# Nanobody edits against a pyridoxamine 5'-phosphate oxidase N-terminal domain-containing protein

The target is a pyridoxamine 5'-phosphate oxidase N-terminal domain-containing protein. Its site is a largely helical patch of aromatic and methionine side chains, bordered by loops.

Target sequence: MGVNQRTQIVMSDEEIADFVGRSRTATLATTGPDGSIHLVAMWYGVIDGEIWFETKAKSQKAVNLRRNARCSVLIEDGDTYDTLRGVAFEGTAEILDDPESCLRVGISVWERYTGPYSDEVRPMVDAMMNKRVAVRVAADRVRSWDHRKLGLPEMPVAGTTAPAASTE

Starting binder, a 119-residue nanobody (VHH): EVQLVESGGGLVQPGGSLTLSCAASGFTFRESVIAWYRQAPGKKRELVAGIFSNGFAFYMDSVKGRFTISRDNAKNSVYLQMNSLRAEDTAVYYCATAQERGGSVRLVWGQGTLVTVSS

Predicted structure:
């Protein structure tokens, strides 16, 4: 692909926000104590344009991030080459255990994967967040691609796999 | 029309067991959260347990370790296995799900099933 084609397929800020808002699964990468890369597919929240996660306070990903806050987040979809798209965020994670932050991510995850929030469902959101922390990803580098901008004909060859979801 | 129909209630002795069922229709069940509530005589309706679309289950402290919630998406059903029942568990049990109605989010309830724990 030439230089002009790389620029052609980059998403605008508005396209990234729309893609992140409608996508279902993010892959979070963290570094283990021996330098190994830990990958996990997760449900996510979106708060003020940033990716947030909720996870058990004692999970491997939370332990990894306390040791080394550098992380990457990949959100992608598409079944064929002509429909591949994705956004990769690189940055630092902030682990937040205060009640307000936990409620914010709990509501965001609830709304993305369960349905609209009201105070009638607050007990369920609180139960979901029990023994969990919020993880805010402050990205300092964002890369994106959307192959639908290439203008290629529909292709029968499969692209990426369907998204998976997790509350962990 | 969203419908939830509870069944499986009855009279049981303390220490006994019951399984409650909740059959759902009229909404996308596999993407929903379903919760069990109960209302004892003279008391407010209280959350007991719930299960999210991905199978994550939660329990209030009063029932943790004694009750187990599960779901079967092929049958559009949620189950509450109640073990080691106590007199305090006597209540009408309702299943519920969150729905947007008239621009607001409300819980939609079934008609309830009575559980009586008595010697």
């Amino acid at each position: 692909m030439g230089v002009n084609q790389r620029t052609q397929i980059v998403m605008s800020d508005e396209e990234i926000a729309d893609f992140v808002g409608r996508s279902r699964t993010a892959t979070l990468a963290t570094t283990g104590p021996d330098g190994s890369i830990h990958l996990v597919a997760m449900w996510y929240g979106v708060i003020d344009g940033e990716i947030w996660f909720e996870t058990k306070a004692k999970s491997q990903k939370a332990v990894n991030l306390r040791r080394n806050a550098r992380c990457s987040v990949l959100i992608e979809d598409g079944d064929t080459y002509d429909t591949l798209r994705g956004v990769a965020f690189e940055g630092t994670a902030e682990i937040l255990d205060d009640p307000e932050s936990c409620l914010r991510v709990g509501i965001s995850v609830w709304e993305r994967y369960t349905g609209p929030y009201s105070d009638e469902v607050r007990p369920m959101v609180d139960a979901m967040m029990n023994k969990r922390v919020a993880v805010r990803v402050a990205a300092d580098r964002v890369r994106s691609w959307d192959h639908r901008k290439l203008g290629l004909p529909e292709m029968p060859v499969a692209g990426t796999t369907a998204p998976a979801a997790s509350t962990e | 029309e969203v419908q939830l129909v509870e069944s499986g209630g009855g009279l049981v002795q303390p220490g006994g067991s019951l399984t409650l069922s909740c059959a759902a229709s009229g909404f996308t069940f596999r993407e929903s959260v379903i919760a069990w509530y109960r209302q004892a005589p003279g008391k407010k309706r209280e959350l007991v347990a719930g299960i999210f679309s991905n199978g994550f289950a939660f329990y209030m402290d009063s029932v943790k370790g004694r009750f187990t919630i599960s779901r079967d998406n092929a049958k559009n059903s949620v189950y509450l296995q109640m073990n080691s029942l106590r007199a305090e568990d006597t209540a009408v049990y309702y299943c519920a799900t969150a729905q947007e109605r008239g621009g607001s989010v409300r819980l939609v309830w079934g008609q309830g099933t009575l559980v009586t724990v008595s010697s």

Numbering is sequential along each chain and follows no antibody scheme. All structures and effects on binding are computational predictions, not measurements. Each mutant is made from the incumbent, the best design so far, and compared with it.

## V33H

In silico, V33H sends affinity far below the incumbent's. V33 in CDR1 sits against target W110, T114 and M124, whereas the mutant cannot be placed reliably. A larger, polar ring probably suits this mostly hydrophobic spot poorly.

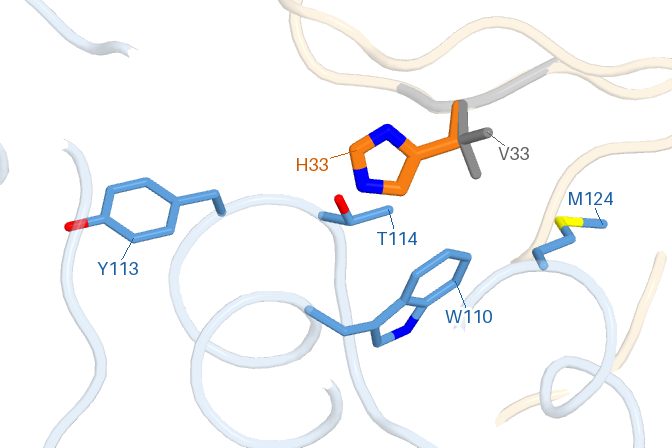
V33H overlaid on the incumbent's pose, with the old side chain gray, the new one orange, and target W110, Y113, T114 and M124 blue. In every panel, a dashed line is a polar contact in that particular model; some don't hold up in repeat predictions, and the text doesn't count them.

## R106N

Swap in R106N and the nanobody ends up a weaker predicted binder. R106 in CDR3 only grazes target E120, and the mutant's pose is uncertain. Losing a positive charge near that glutamate may be the cost.

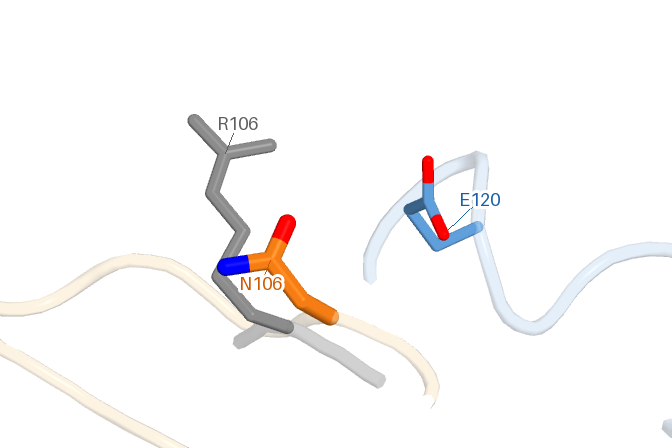
R106N beside target E120.

## F56H

For the F56H mutant, the modelled interface binds worse. F56 in CDR2 rests on target M128; with histidine, no dependable arrangement emerges. The smaller, more polar ring is plausibly a poorer partner for methionine.

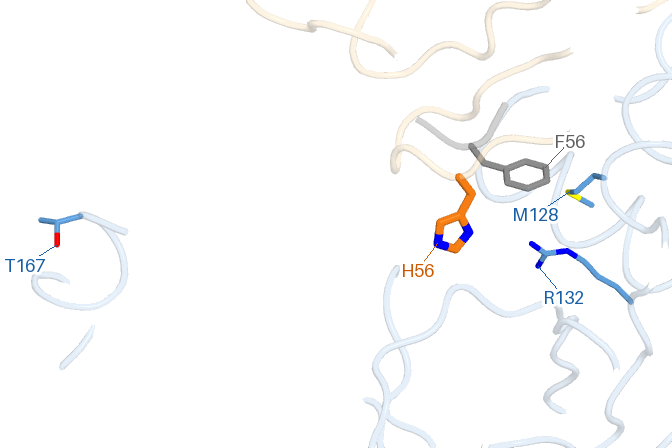
F56H with target M128, R132 and T167.

## F56Y

F56Y in the binder weakens predicted binding. The mutant's placement is unclear, so the fate of the contact with target M128 is unknown. Tyrosine and histidine both add polarity to the ring, which suggests a preference for a nonpolar one.

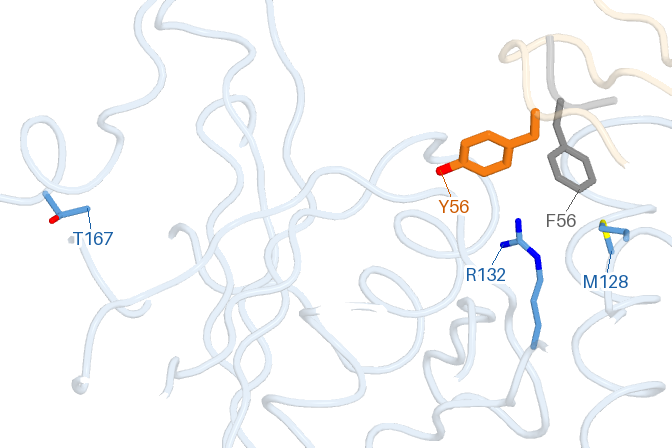
F56Y with target M128, R132 and T167.

## A98R

The computed effect of A98R is sharply reduced target engagement. A98 in CDR3 lies just within reach of target W110 and V121, and the mutant has no reliable pose. There is probably little room here for a long, charged side chain.

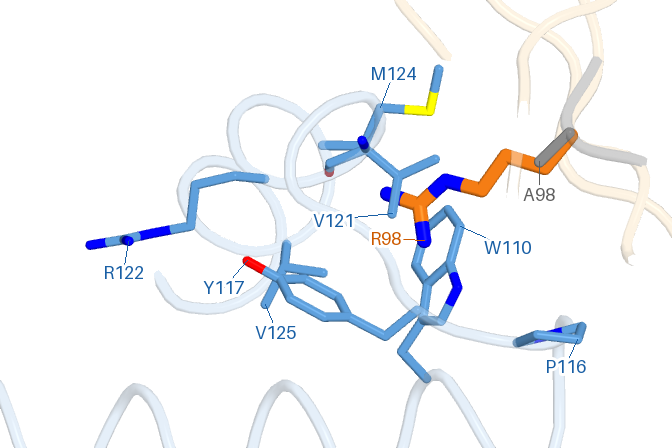
A98R overlaid on the incumbent's pose, among target residues including W110, V121 and M124.

## L107R

Predicted binding by the L107R mutant trails the incumbent's by a wide margin. L107 in CDR3 hydrogen-bonds through its backbone to target E120. Arginine could in principle pair with that glutamate, yet no convincing complex forms. Leucine may help hold the backbone in position.

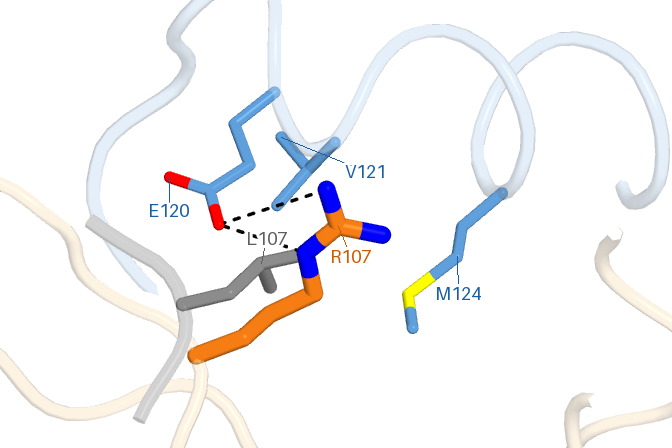
L107R with target E120, V121 and M124.

## N54D

In silico, affinity declines with N54D. N54 in CDR2 lies against target W43, while the mutant's contacts are unresolved. Aspartate keeps the size but puts a charge close to the backbone, which may be awkward beside the tryptophan ring.

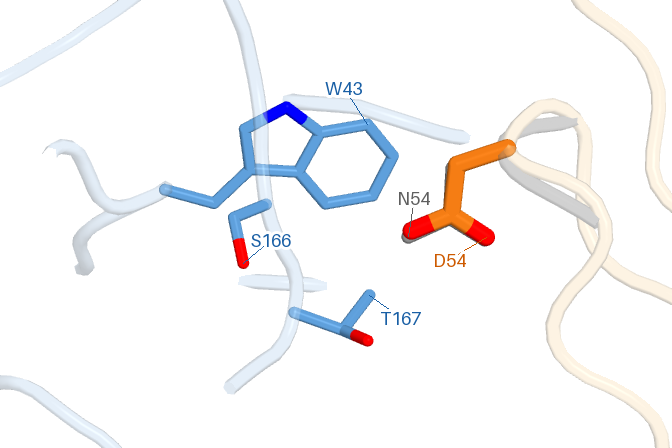
N54D overlaid on the incumbent's pose, with target W43, S166 and T167.

## E100L

Swap in E100L and the nanobody is expected to bind more strongly, making this mutant the incumbent. E100 in CDR3 brushes target P116, and leucine makes no consistent contact with the target. Contacts do not explain the gain, though removing the charge or altering the loop's shape might.

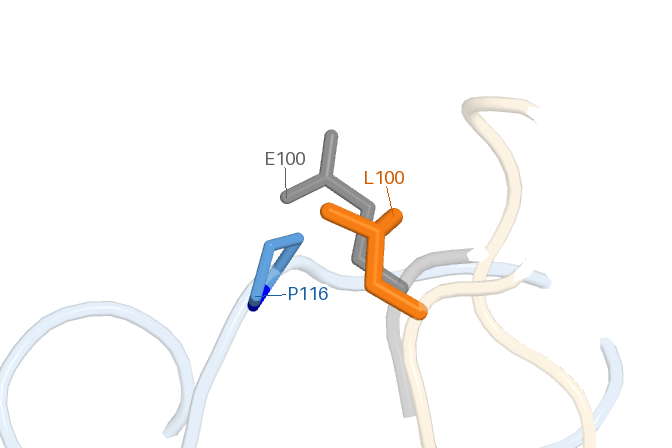
E100L near target P116.

## V33M

For the V33M mutant, the interface is predicted to bind worse. Methionine meets the same target residues as valine: W110, T114 and M124. Taken with V33H, this suggests that the position needs a compact shape as well as hydrophobicity.

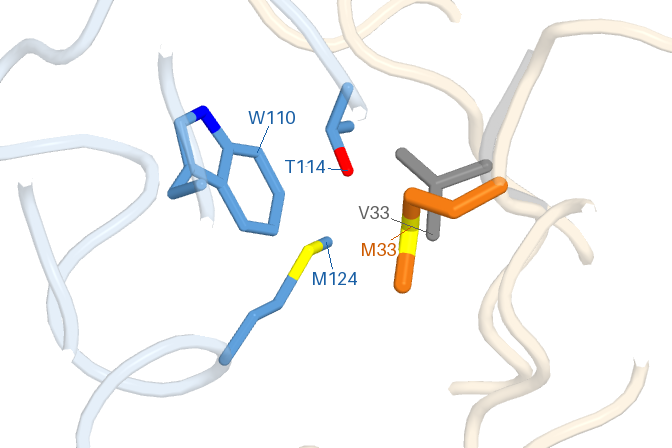
V33M with target W110, T114 and M124.

## A35W

A35W in the binder greatly weakens modelled binding. A35 in CDR1 tucks against target M124, and the mutant cannot be positioned with confidence. Replacing a methyl group with an indole likely crowds the target helix.

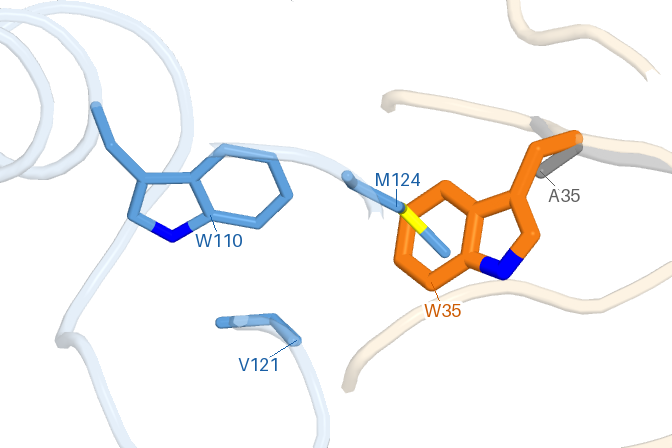
A35W overlaid on the incumbent's pose, with target W110, V121 and M124.

## L107Y

The predicted effect of L107Y is a steep drop in target engagement. No trustworthy pose shows whether the backbone hydrogen bond to target E120 survives. Like arginine, tyrosine is larger and more polar than leucine, so either property could be responsible.

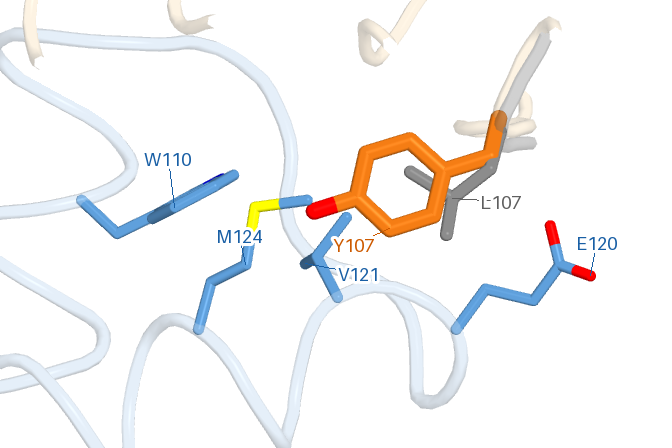
L107Y overlaid on the incumbent's pose, with target W110, E120, V121 and M124.

## N54T

Computed binding by the N54T mutant resembles the incumbent's, and N54 stays. Threonine leans on target W43 as asparagine does, so another small, neutral polar residue appears to serve equally well.

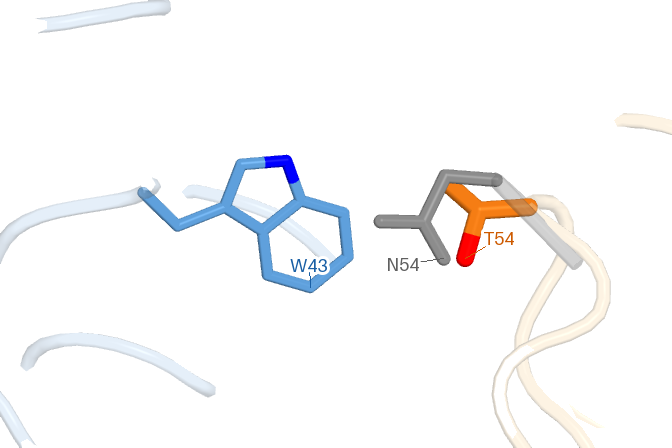
N54T beside target W43.

## F52L

In silico, F52L improves affinity, and it joins E100L in the incumbent. F52 in CDR2 presses on target W110 and M128, whereas leucine only skims those two and T114. Meanwhile, binder F58 gains a contact with target M128. The smaller side chain may let its neighbors settle closer to the helix.

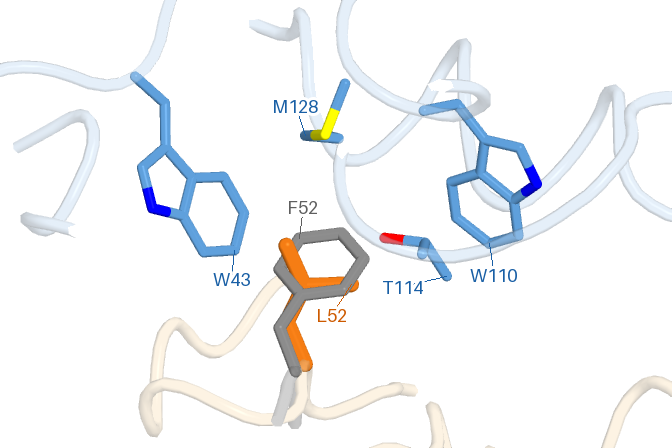
F52L with target W43, W110, T114 and M128.

## V105T

Swap in V105T and the result is a stronger predicted binder, so the edit is carried forward. V105 in CDR3 rests against target P116 and hydrogen-bonds through its backbone to target S118. Threonine keeps that bond and trades the packing for a hydrogen bond to the P116 backbone. Adding a hydroxyl within nearly the same shape plausibly accounts for the gain.

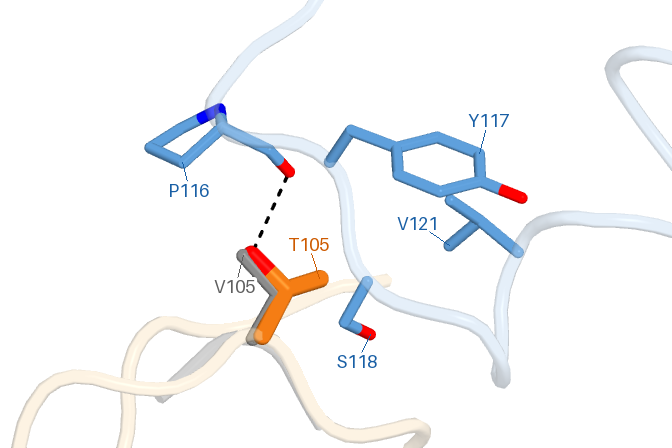
V105T with target P116, Y117, S118 and V121.

## S104T

For the S104T mutant, the modelled interface binds about the same, and the incumbent stands. Both side chains make only glancing contact with target S118, so the extra methyl at this CDR3 position probably has little to act on.

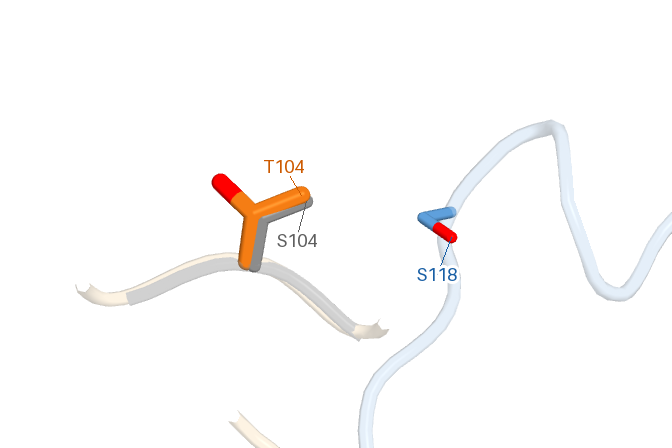
S104T beside target S118.

## L107K

L107K in the binder severely weakens predicted binding. In the incumbent, L107 lies against target M124 as well as bonding through its backbone to target E120. The mutant's binding mode is undetermined. Lysine, arginine and tyrosine all reach farther than leucine and end in polar groups, which probably disturbs a snug hydrophobic fit.

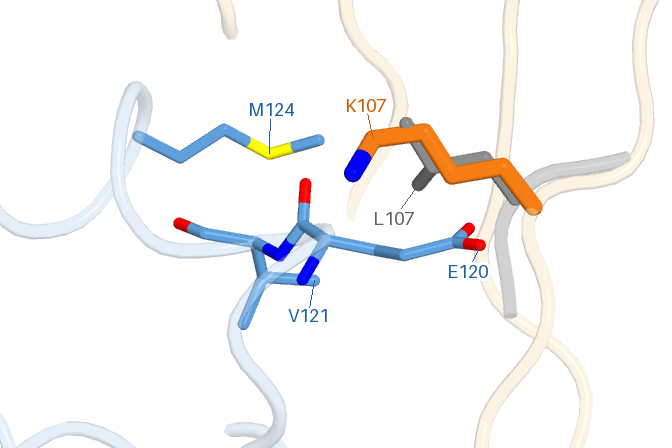
L107K overlaid on the incumbent's pose, with target E120, V121 and M124.

## N54E

Predicted binding by the N54E mutant is on par with the incumbent's, so the edit is not kept. Glutamate preserves the contact with target W43, although binder L107 loses its contact with target M124. Negative charge alone therefore cannot explain N54D; the longer side chain may carry its charge clear of the ring.

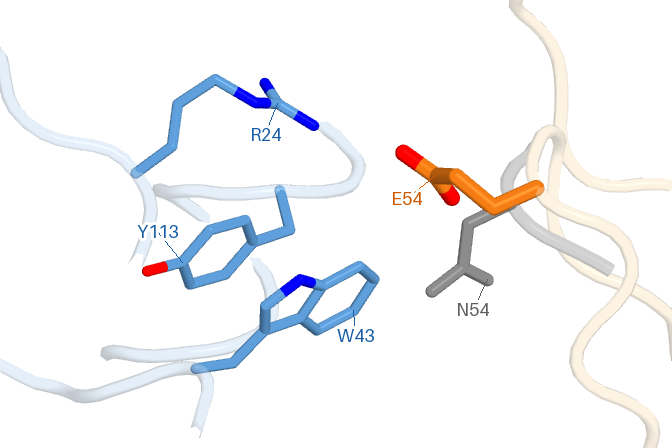
N54E with target R24, W43 and Y113.

## Final design: F52L, E100L and V105T

The best design carries F52L, E100L and V105T. Its predicted binding is far better than that of the start, and its interface is modelled with moderate confidence.

Final sequence: EVQLVESGGGLVQPGGSLTLSCAASGFTFRESVIAWYRQAPGKKRELVAGILSNGFAFYMDSVKGRFTISRDNAKNSVYLQMNSLRAEDTAVYYCATAQLRGGSTRLVWGQGTLVTVSS

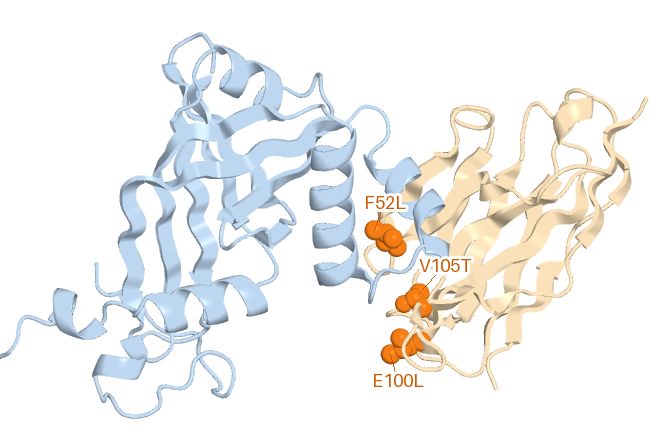
The final complex, with the target pale blue, the binder pale orange, and the F52L, E100L and V105T side chains as orange spheres.

## What this target wants from a binder

The predictions favor a closely fitted hydrophobic surface around target M124. In the final model, binder A35, Y37, L47, F58 and L107 all meet that residue. L47 also reaches target P123, F58 covers target A127 and M128, and binder V33 sits against target W110 and T114. The preferred side chains are compact valine at 33, alanine at 35 and 98, and leucine at 107.

In CDR2, L52 and N54 both contact target W43 in the final model. Leucine is favored over phenylalanine at 52, and position 54 accepts asparagine, threonine or glutamate. Phenylalanine is the best ring tried at 56, although it is not among the final contacts.

Polar contacts complete the interface. Binder T105 hydrogen-bonds to target P116 and S118, favoring a small hydroxyl side chain there. Binder R106 and the L107 backbone engage target E120, and framework D61 bonds to target N130. Leucine is preferred to glutamate at binder position 100, for reasons the contacts leave open.

The predictions argue most strongly against histidine at 33, bulk at 35 or 98, and long, polar-tipped residues at 107. They also disfavor methionine at 33, aspartate at 54, polar rings at 56 and asparagine at 106.